# Tuning an antibody Fv against NifW, variant by variant

The target is NifW, the nitrogenase-stabilizing/protective protein of Rhodospirillum centenum.

Target sequence: MRLIDTLMRLSAAEEFFEVLAVPYDPAVLRVARLHILRRMGERLSGTDLAALPDGAVRALARSALEAAYAEFTRTRPIDARVFQVLKTARHPRGRSFVPLSSLRR

Starting Fv: VH: QVQLQESGPGLVKPSQTLSLTCSFSGFSSSISSGGFGWIRQPSGKGLEWLAYIDSNDYKDYNPSLKSRLTISKDTSKNQVSLKITSVTAADTAVYFCARVYLSVLRYWGQGTLVTVSS VL: DIQMTQSTSSLSASVGDRVTITCRASQRIGNELAWYQQKPGKAVKLLIYYNKKLASGVPSRFSGSGSGTDYTLTISSLQQEDFATYFCQQLNDDPWTFGQGTKLEIK

Predicted complex (target, then binder):
Amino acid sequence: MRLIDTLMRLSAAEEFFEVLAVPYDPAVLRVARLHILRRMGERLSGTDLAALPDGAVRALARSALEAAYAEFTRTRPIDARVFQVLKTARHPRGRSFVPLSSLRR
Amino acid sequence: QVQLQESGPGLVKPSQTLSLTCSFSGFSSSISSGGFGWIRQPSGKGLEWLAYIDSNDYKDYNPSLKSRLTISKDTSKNQVSLKITSVTAADTAVYFCARVYLSVLRYWGQGTLVTVSS
Amino acid sequence: DIQMTQSTSSLSASVGDRVTITCRASQRIGNELAWYQQKPGKAVKLLIYYNKKLASGVPSRFSGSGSGTDYTLTISSLQQEDFATYFCQQLNDDPWTFGQGTKLEIK
């Protein structure tokens, strides 16, 4: 099976990271997974991956996923932001909620 | 060719639970591997995103409706389902399912009308 | 939530016209915008995603433009099959939200 066919079958963020062998912090995915996937898709949108051999597809897809993930780890103190949101969104009984919209840059 | 088909009850009484299903066919991908969403459109109004589910059973809901929504997959039937509890007339709409890939609503079904009426 | 506003609810035009449909976001959304075409009784069709990328099978007379908060769908030469309702959608933030739609009608 070609790599592009494998990638087109995926949907969960973890699957992309695992297939492309990109390390990740599960805490980042918990709050930013749909944003990361959206940025990955945007970064790949200029290239017809179906026309490329598997080695090129892997390199481009890995690079796009790495760059998309980095937007939520280095350009934004996601953990610090998550702490602030948790403090402000906490249920009166100490339960906390992290709305995805609060993690936008 | 990706094809999605919504199925619903047509008419539901207020306070009941609305149950919808979406069947996926025509392409080799299965419901178990894909990402799917639900969108609705009240008559003469805009579209409203409702819910999303992925292959790891990660679920995301429109916050304004989250307490009433449940999205699930039934891989044995190759279906995605949405339940909406405690319906009112405000839930009358055409309901669409869609295939989601990299956070984009790529393919939509034709929609199914659900009317909430006494 | 990010509000998407299509200020024009309906537009009349003739075959061959250049048509523009506008969409404004309540905050900056970058290229995280899609356009859809809806005809009664038919599946909604994705036209444009990431602001400017044409979806597969969409004619080149469709284009997207804009940045920041102001976005435009352009049909360069209107065809008979283009009479439909058009929606924008922001992809930037959860929940995903849509404009109210612009109905394009025969003059």

Numbering is sequential along each chain, not by an antibody scheme. Binder residues are labeled heavy or light, and all others belong to NifW. Both the structures and the effects on binding are computed estimates, untested by experiment.

In the starting design, heavy Tyr101, Leu102 and Ser103 of CDR-H3 lie on a largely hydrophobic surface that includes NifW's Leu7, Met8, Phe16 and Leu37. CDR-H1 and CDR-H2 hydrogen-bond to the loop around Ser11, while heavy Tyr58 rests against Arg33 and Leu34. The light chain follows the helix bearing Arg38, Arg39 and Glu42 out to Ser45. Each variant is compared with the reference, the best design so far, beginning with this one.

## 1. Heavy S55G / light N92D

Heavy S55G / light N92D is likely a large setback for predicted binding. Heavy Ser55 hydrogen-bonds to Ser11, Glu15 and the Ala12 backbone, whereas glycine only grazes the loop. In CDR-L3, light Asn92 uses its backbone to bond to His35 and Arg38, but the aspartate forms salt bridges with Arg90 and Arg95 instead.

The Fv shifts, and heavy Asp54 and Tyr101 lose packing contacts. The new salt bridges apparently cannot repay that disruption, though neither edit can be blamed alone. The reference stays.

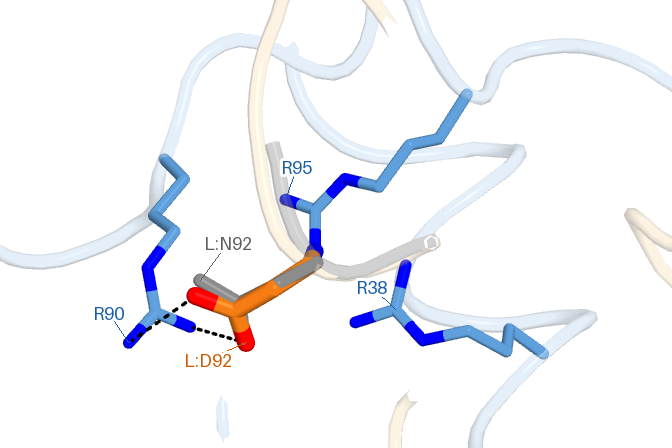
Light N92D near target Arg38, Arg90 and Arg95, with the old binder laid onto the new pose, the old side chain gray, the new one orange and target residues blue. The close-ups each come from a single predicted structure, whose polar contacts are dashed; only those that persist from model to model count as bonds in the text.

## 2. Heavy S103L / light E32F

Incorporating heavy S103L / light E32F is expected to reduce affinity. Leucine at heavy 103 trades the serine's hydrogen bond to the Leu34 backbone for packing against Leu34 and Leu37, and still touches Arg38. In CDR-L1, light Phe32 lies against Arg38 and Glu42 but cannot replace the glutamate's salt bridges to Arg38 and Arg39.

The pose moves, and heavy Tyr101 loses its bond to the Leu7 backbone. Removing an acid beside two arginines is a plausible cost, but the pairing leaves that unproven. Neither edit is kept.

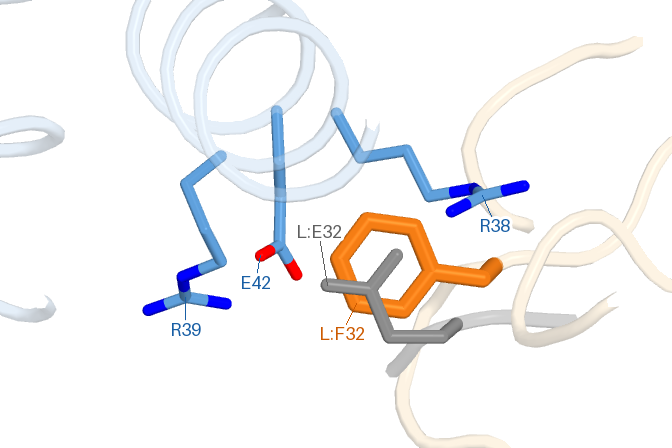
Light E32F beside target Arg38, Arg39 and Glu42.

## 3. Light E32D

Predicted affinity for the light E32D variant goes up. Aspartate keeps the negative charge on a side chain one carbon shorter. Like the glutamate, it rests on Arg38, forms salt bridges with Arg38 and Arg39, and sits near the like charge of Glu42.

The contacts therefore do not explain the gain, although a shorter side chain may have less freedom to lose on binding. This variant becomes the reference.

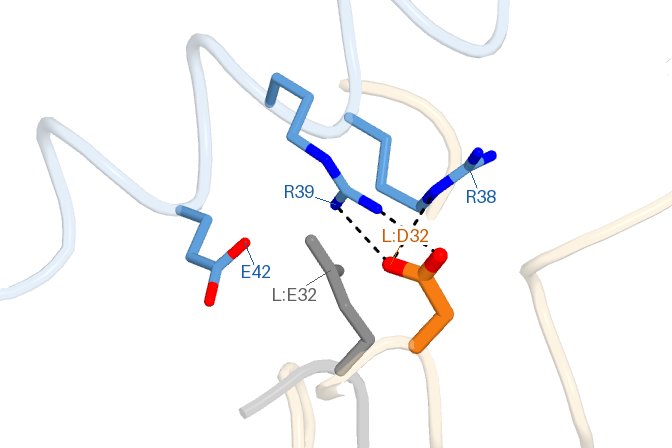
Light E32D with target Arg38, Arg39 and Glu42.

## 4. Heavy S103M / light D93S

Heavy S103M / light D93S leaves the Fv a slightly stronger binder in the model. Methionine gives up the serine's hydrogen bond and spreads across Leu34, Leu37 and Arg38, where a flexible nonpolar chain suits the two leucines and the arginine's aliphatic stem. Light Asp93 only brushes His35 in the reference, and its replacement only brushes Arg38.

Elsewhere, light Tyr50 gains a bond to the Arg38 backbone, while light Asp32 loses its hold on that residue. The added packing may help, but leucine made the same contacts in variant 2, and neither substitution is tested alone. Both edits are carried forward.

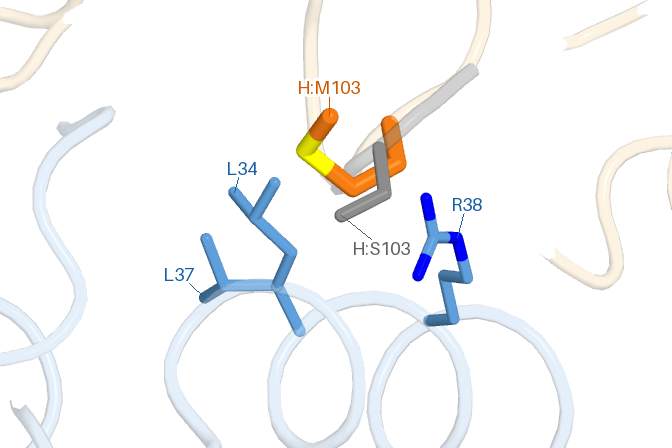
Heavy S103M against target Leu34, Leu37 and Arg38.

## 5. Light Y50K/W96R

Light Y50K/W96R is predicted to be a severe setback. Light Tyr50, in CDR-L2, bonds to the Arg38 backbone and lays its ring across Gly41, Glu42 and Ser45. Light Trp96, in CDR-L3, scarcely reaches Arg38.

The variant cannot be placed reliably on NifW, so its contacts are unknown. Exchanging two aromatic rings for positive charges near target arginines could both remove packing and add repulsion. The reference is unchanged.

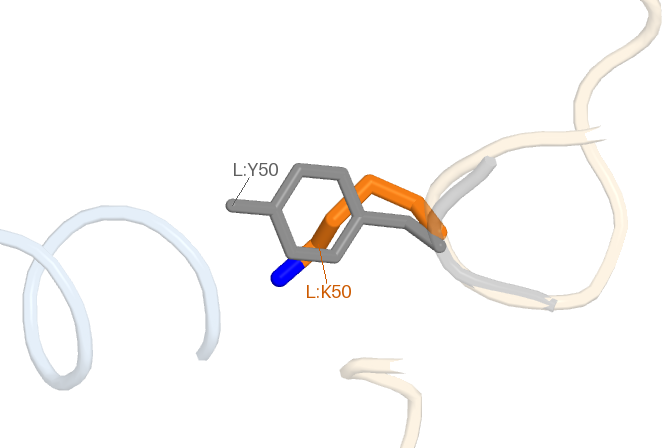
Light Y50K, with the old binder laid onto the new pose and no target residue close enough to draw.

## 6. Heavy N56R

Incorporating heavy N56R is not expected to alter affinity appreciably. In CDR-H2, heavy Asn56 touches Ala12 and hydrogen-bonds to Glu14. Arginine keeps the first contact and exchanges the second for a salt bridge with Glu18, while heavy Ser55 loses its bond to the Ala12 backbone. The polar gains and losses seem to cancel, and the edit is not adopted.

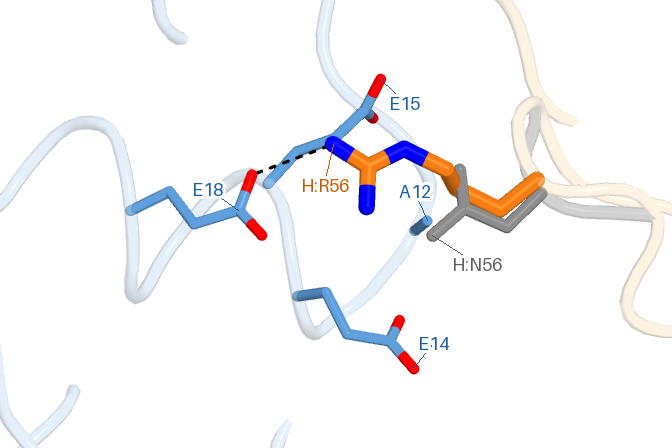
Heavy N56R among target Ala12, Glu14, Glu15 and Glu18.

## 7. Heavy Y58D

Predicted affinity for the heavy Y58D variant goes down sharply. The tyrosine ring in CDR-H2 covers Arg33 and Leu34. Aspartate makes a salt bridge with Arg33, but it abandons that packing and brings a negative charge close to Glu14, which also loses its bond to heavy Asn56.

This single edit suggests that covering the surface is worth more than pairing with its arginine, especially with an acid nearby. The tyrosine stays.

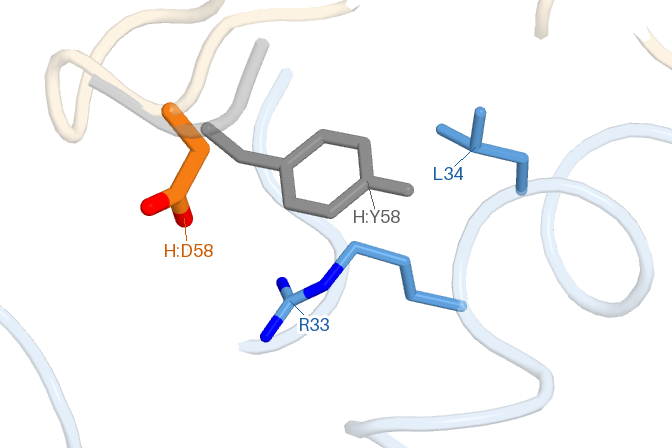
Heavy Y58D next to target Arg33 and Leu34.

## 8. Heavy S33H/N56K

Heavy S33H/N56K probably leaves the Fv a weaker binder, though the prediction is uncertain. In CDR-H1, heavy Ser33 only skims the target, whereas histidine packs against Arg9 and hydrogen-bonds to it. Lysine at heavy 56 touches Ala12 and Glu15 but gives up the bond to Glu14.

Hydrogen bonds from heavy Gly35, Ser55 and Arg99 also disappear, so the Arg9 contact may come at the expense of the surrounding network. Both edits are set aside.

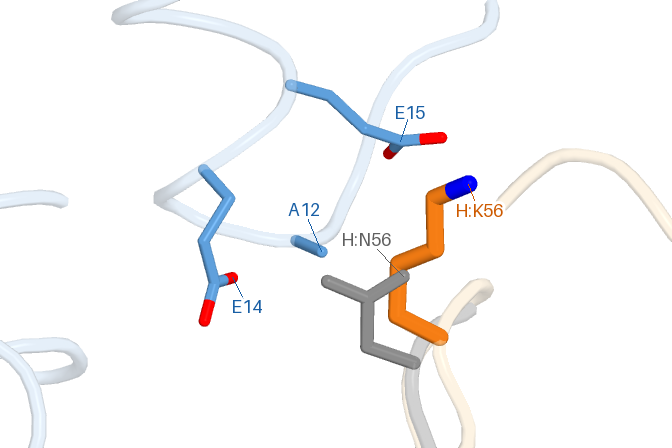
Heavy N56K near target Ala12, Glu14 and Glu15.

## 9. Heavy L102F / light L91F

Heavy L102F / light L91F is likely a setback for modeled binding. Heavy Leu102 fits against Phe16, Leu37 and Gly41. The larger phenylalanine keeps Phe16 and Gly41 but leaves Leu37 for Met40 and Leu44. Light position 91 bonds to Arg38 through its backbone with either side chain.

Heavy Arg99 and Tyr101 lose their bonds to the target backbone at Met8 and Leu7. Extra bulk from either edit may be unseating CDR-H3, and the reference keeps both leucines.

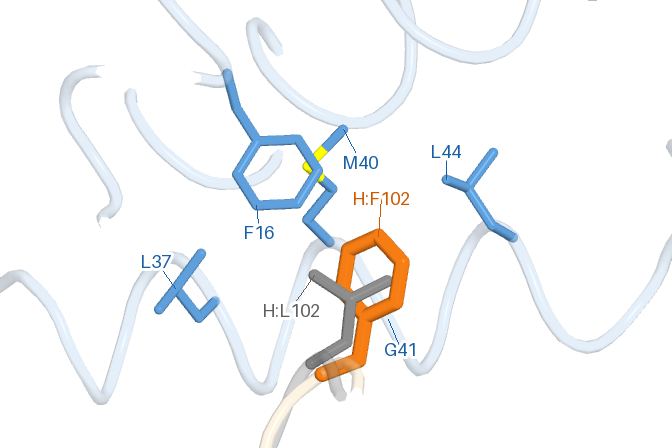
Heavy L102F among target Phe16, Leu37, Met40, Gly41 and Leu44.

## 10. Heavy S55A/N56L

Incorporating heavy S55A/N56L is predicted to leave affinity about where it is. Alanine loses the serine's side-chain hydrogen bonds but retains the backbone bond to Ser11, which glycine lost in variant 1. Leucine replaces the asparagine's bond to Glu14 with packing across Ala12, Glu14, Glu15 and Arg93.

Broader contact may offset the missing polar bonds, or those bonds may contribute little. The reference stands.

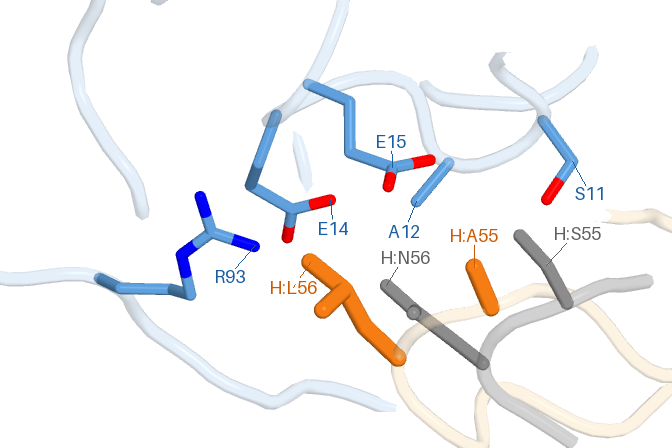
Heavy S55A/N56L with target Ser11, Ala12, Glu14, Glu15 and Arg93.

## 11. Light K53N

Predicted affinity for the light K53N variant goes up slightly. In CDR-L2, light Lys53 simply leans on Ser45, just past the end of the target helix. Asparagine keeps that contact and adds hydrogen bonds to Ser45 and the Gly46 backbone. Light Tyr49, a framework residue, now reaches Ser45 too.

A short amide that can both donate and accept hydrogen bonds appears to suit this loop better than a long, charged chain. The edit joins the reference.

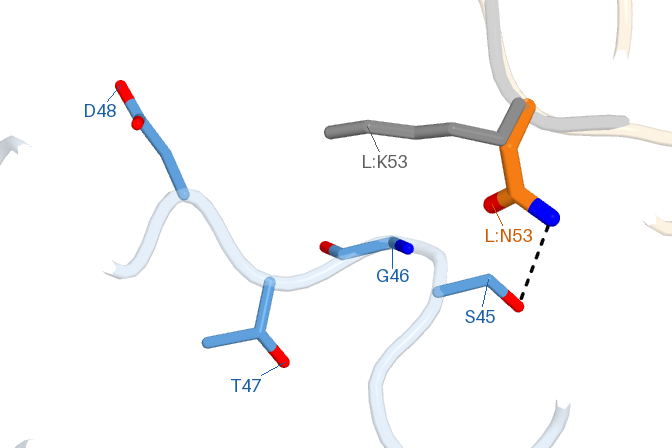
Light K53N beside target Ser45, Gly46, Thr47 and Asp48.

## 12. Heavy G34T

Heavy G34T leaves the Fv an equally good binder, as modeled. The glycine in CDR-H1 makes only glancing contact with Arg9 and Ser11, and threonine merely grazes Ser11. Nearby binder residues pick up contacts with Arg9, while heavy Gly35 loses its bond to Ser11. The added side chain seems to find little to grip, and it is not kept.

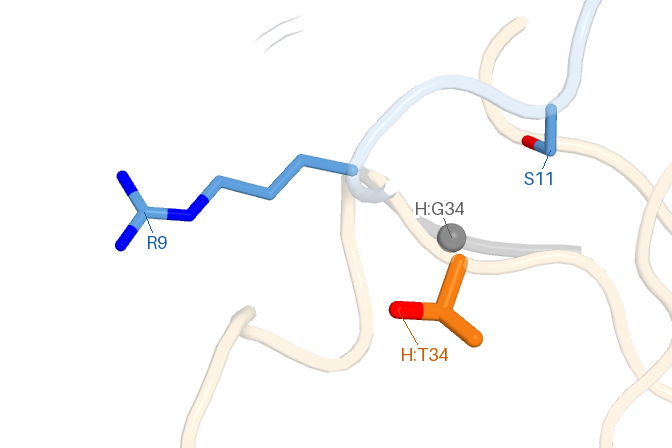
Heavy G34T near target Arg9 and Ser11.

## 13. Heavy N56I

Heavy N56I is likely a wash for computed affinity. Isoleucine forfeits the hydrogen bond to Glu14, packs against Ala12, Glu14 and Arg93, and bonds to Arg93 through its backbone. Together with the arginine and leucine variants, this suggests a tolerant position where different contacts have similar value. Asparagine remains in the reference.

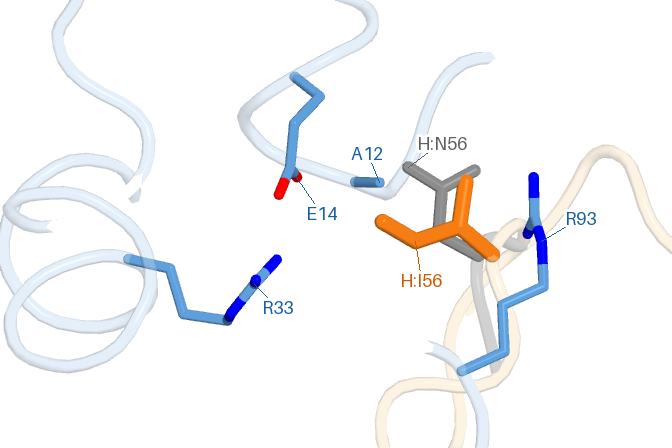
Heavy N56I with target Ala12, Glu14, Arg33 and Arg93, the old binder laid onto the new pose.

## 14. Heavy G34T/D60T

Incorporating heavy G34T/D60T is expected to make little difference to affinity. Heavy position 34 stays at the fringe of Arg9 and Ser11, and heavy position 60, in CDR-H2, hardly reaches Leu34 as either aspartate or threonine. Both seem too peripheral for these substitutions to matter, and neither edit is retained.

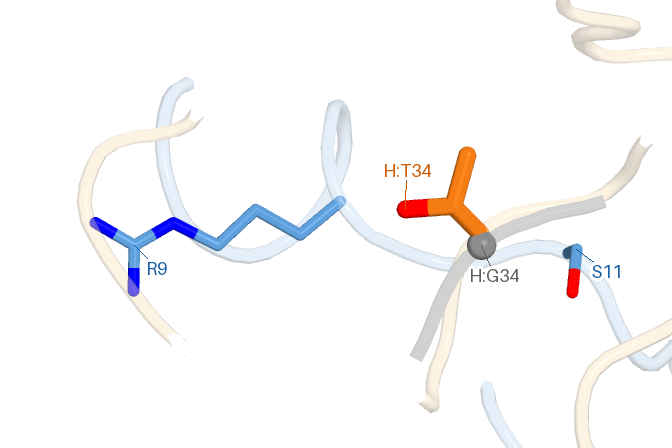
Heavy G34T in the paired variant, with target Arg9 and Ser11.

## What NifW wants from a binder

The best design is variant 11, which carries heavy S103M and light E32D/K53N/D93S. It is predicted to bind far better than the start, and its interface is modeled with confidence.

Final Fv: VH: QVQLQESGPGLVKPSQTLSLTCSFSGFSSSISSGGFGWIRQPSGKGLEWLAYIDSNDYKDYNPSLKSRLTISKDTSKNQVSLKITSVTAADTAVYFCARVYLMVLRYWGQGTLVTVSS VL: DIQMTQSTSSLSASVGDRVTITCRASQRIGNDLAWYQQKPGKAVKLLIYYNKNLASGVPSRFSGSGSGTDYTLTISSLQQEDFATYFCQQLNSDPWTFGQGTKLEIK

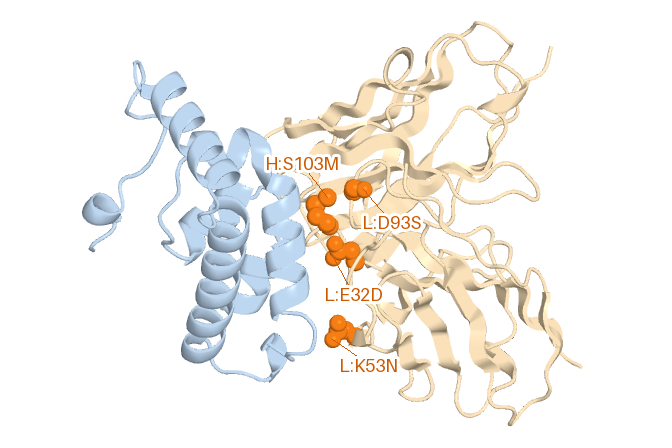
The whole final complex, with NifW pale blue, the Fv pale orange and side chains that differ from the start as orange spheres.

The predictions favor a hydrophobic center. Heavy Tyr101, Leu102 and Met103 cover the surface formed by Leu7, Met8, Phe16, Leu34 and Leu37, and the ring of heavy Tyr58 lies over Arg33 and Leu34. Of these, heavy Tyr58 has the most direct support, from an edit tested alone.

Around that center, they favor compact polar side chains: aspartate at light 32 facing Arg39, and asparagine at light 53 facing Ser45 and Gly46. Light Tyr50 supplies an aromatic face along the helix. The backbones of heavy Gly35 and Ser55 hold Ser11, while those of light Leu91 and Asn92 hold Arg38, which also pairs with light Asp94. Heavy positions 34, 56 and 60 accept some change without a predicted gain.

The predictions argue most clearly against an acid at heavy 58. With the caution due to paired edits, they also disfavor positive charges at light 50 and 96, phenylalanines at heavy 102 and light 32 or 91, and heavy Gly55 combined with light Asp92. On this surface, a new salt bridge is not expected to pay off when it costs established packing.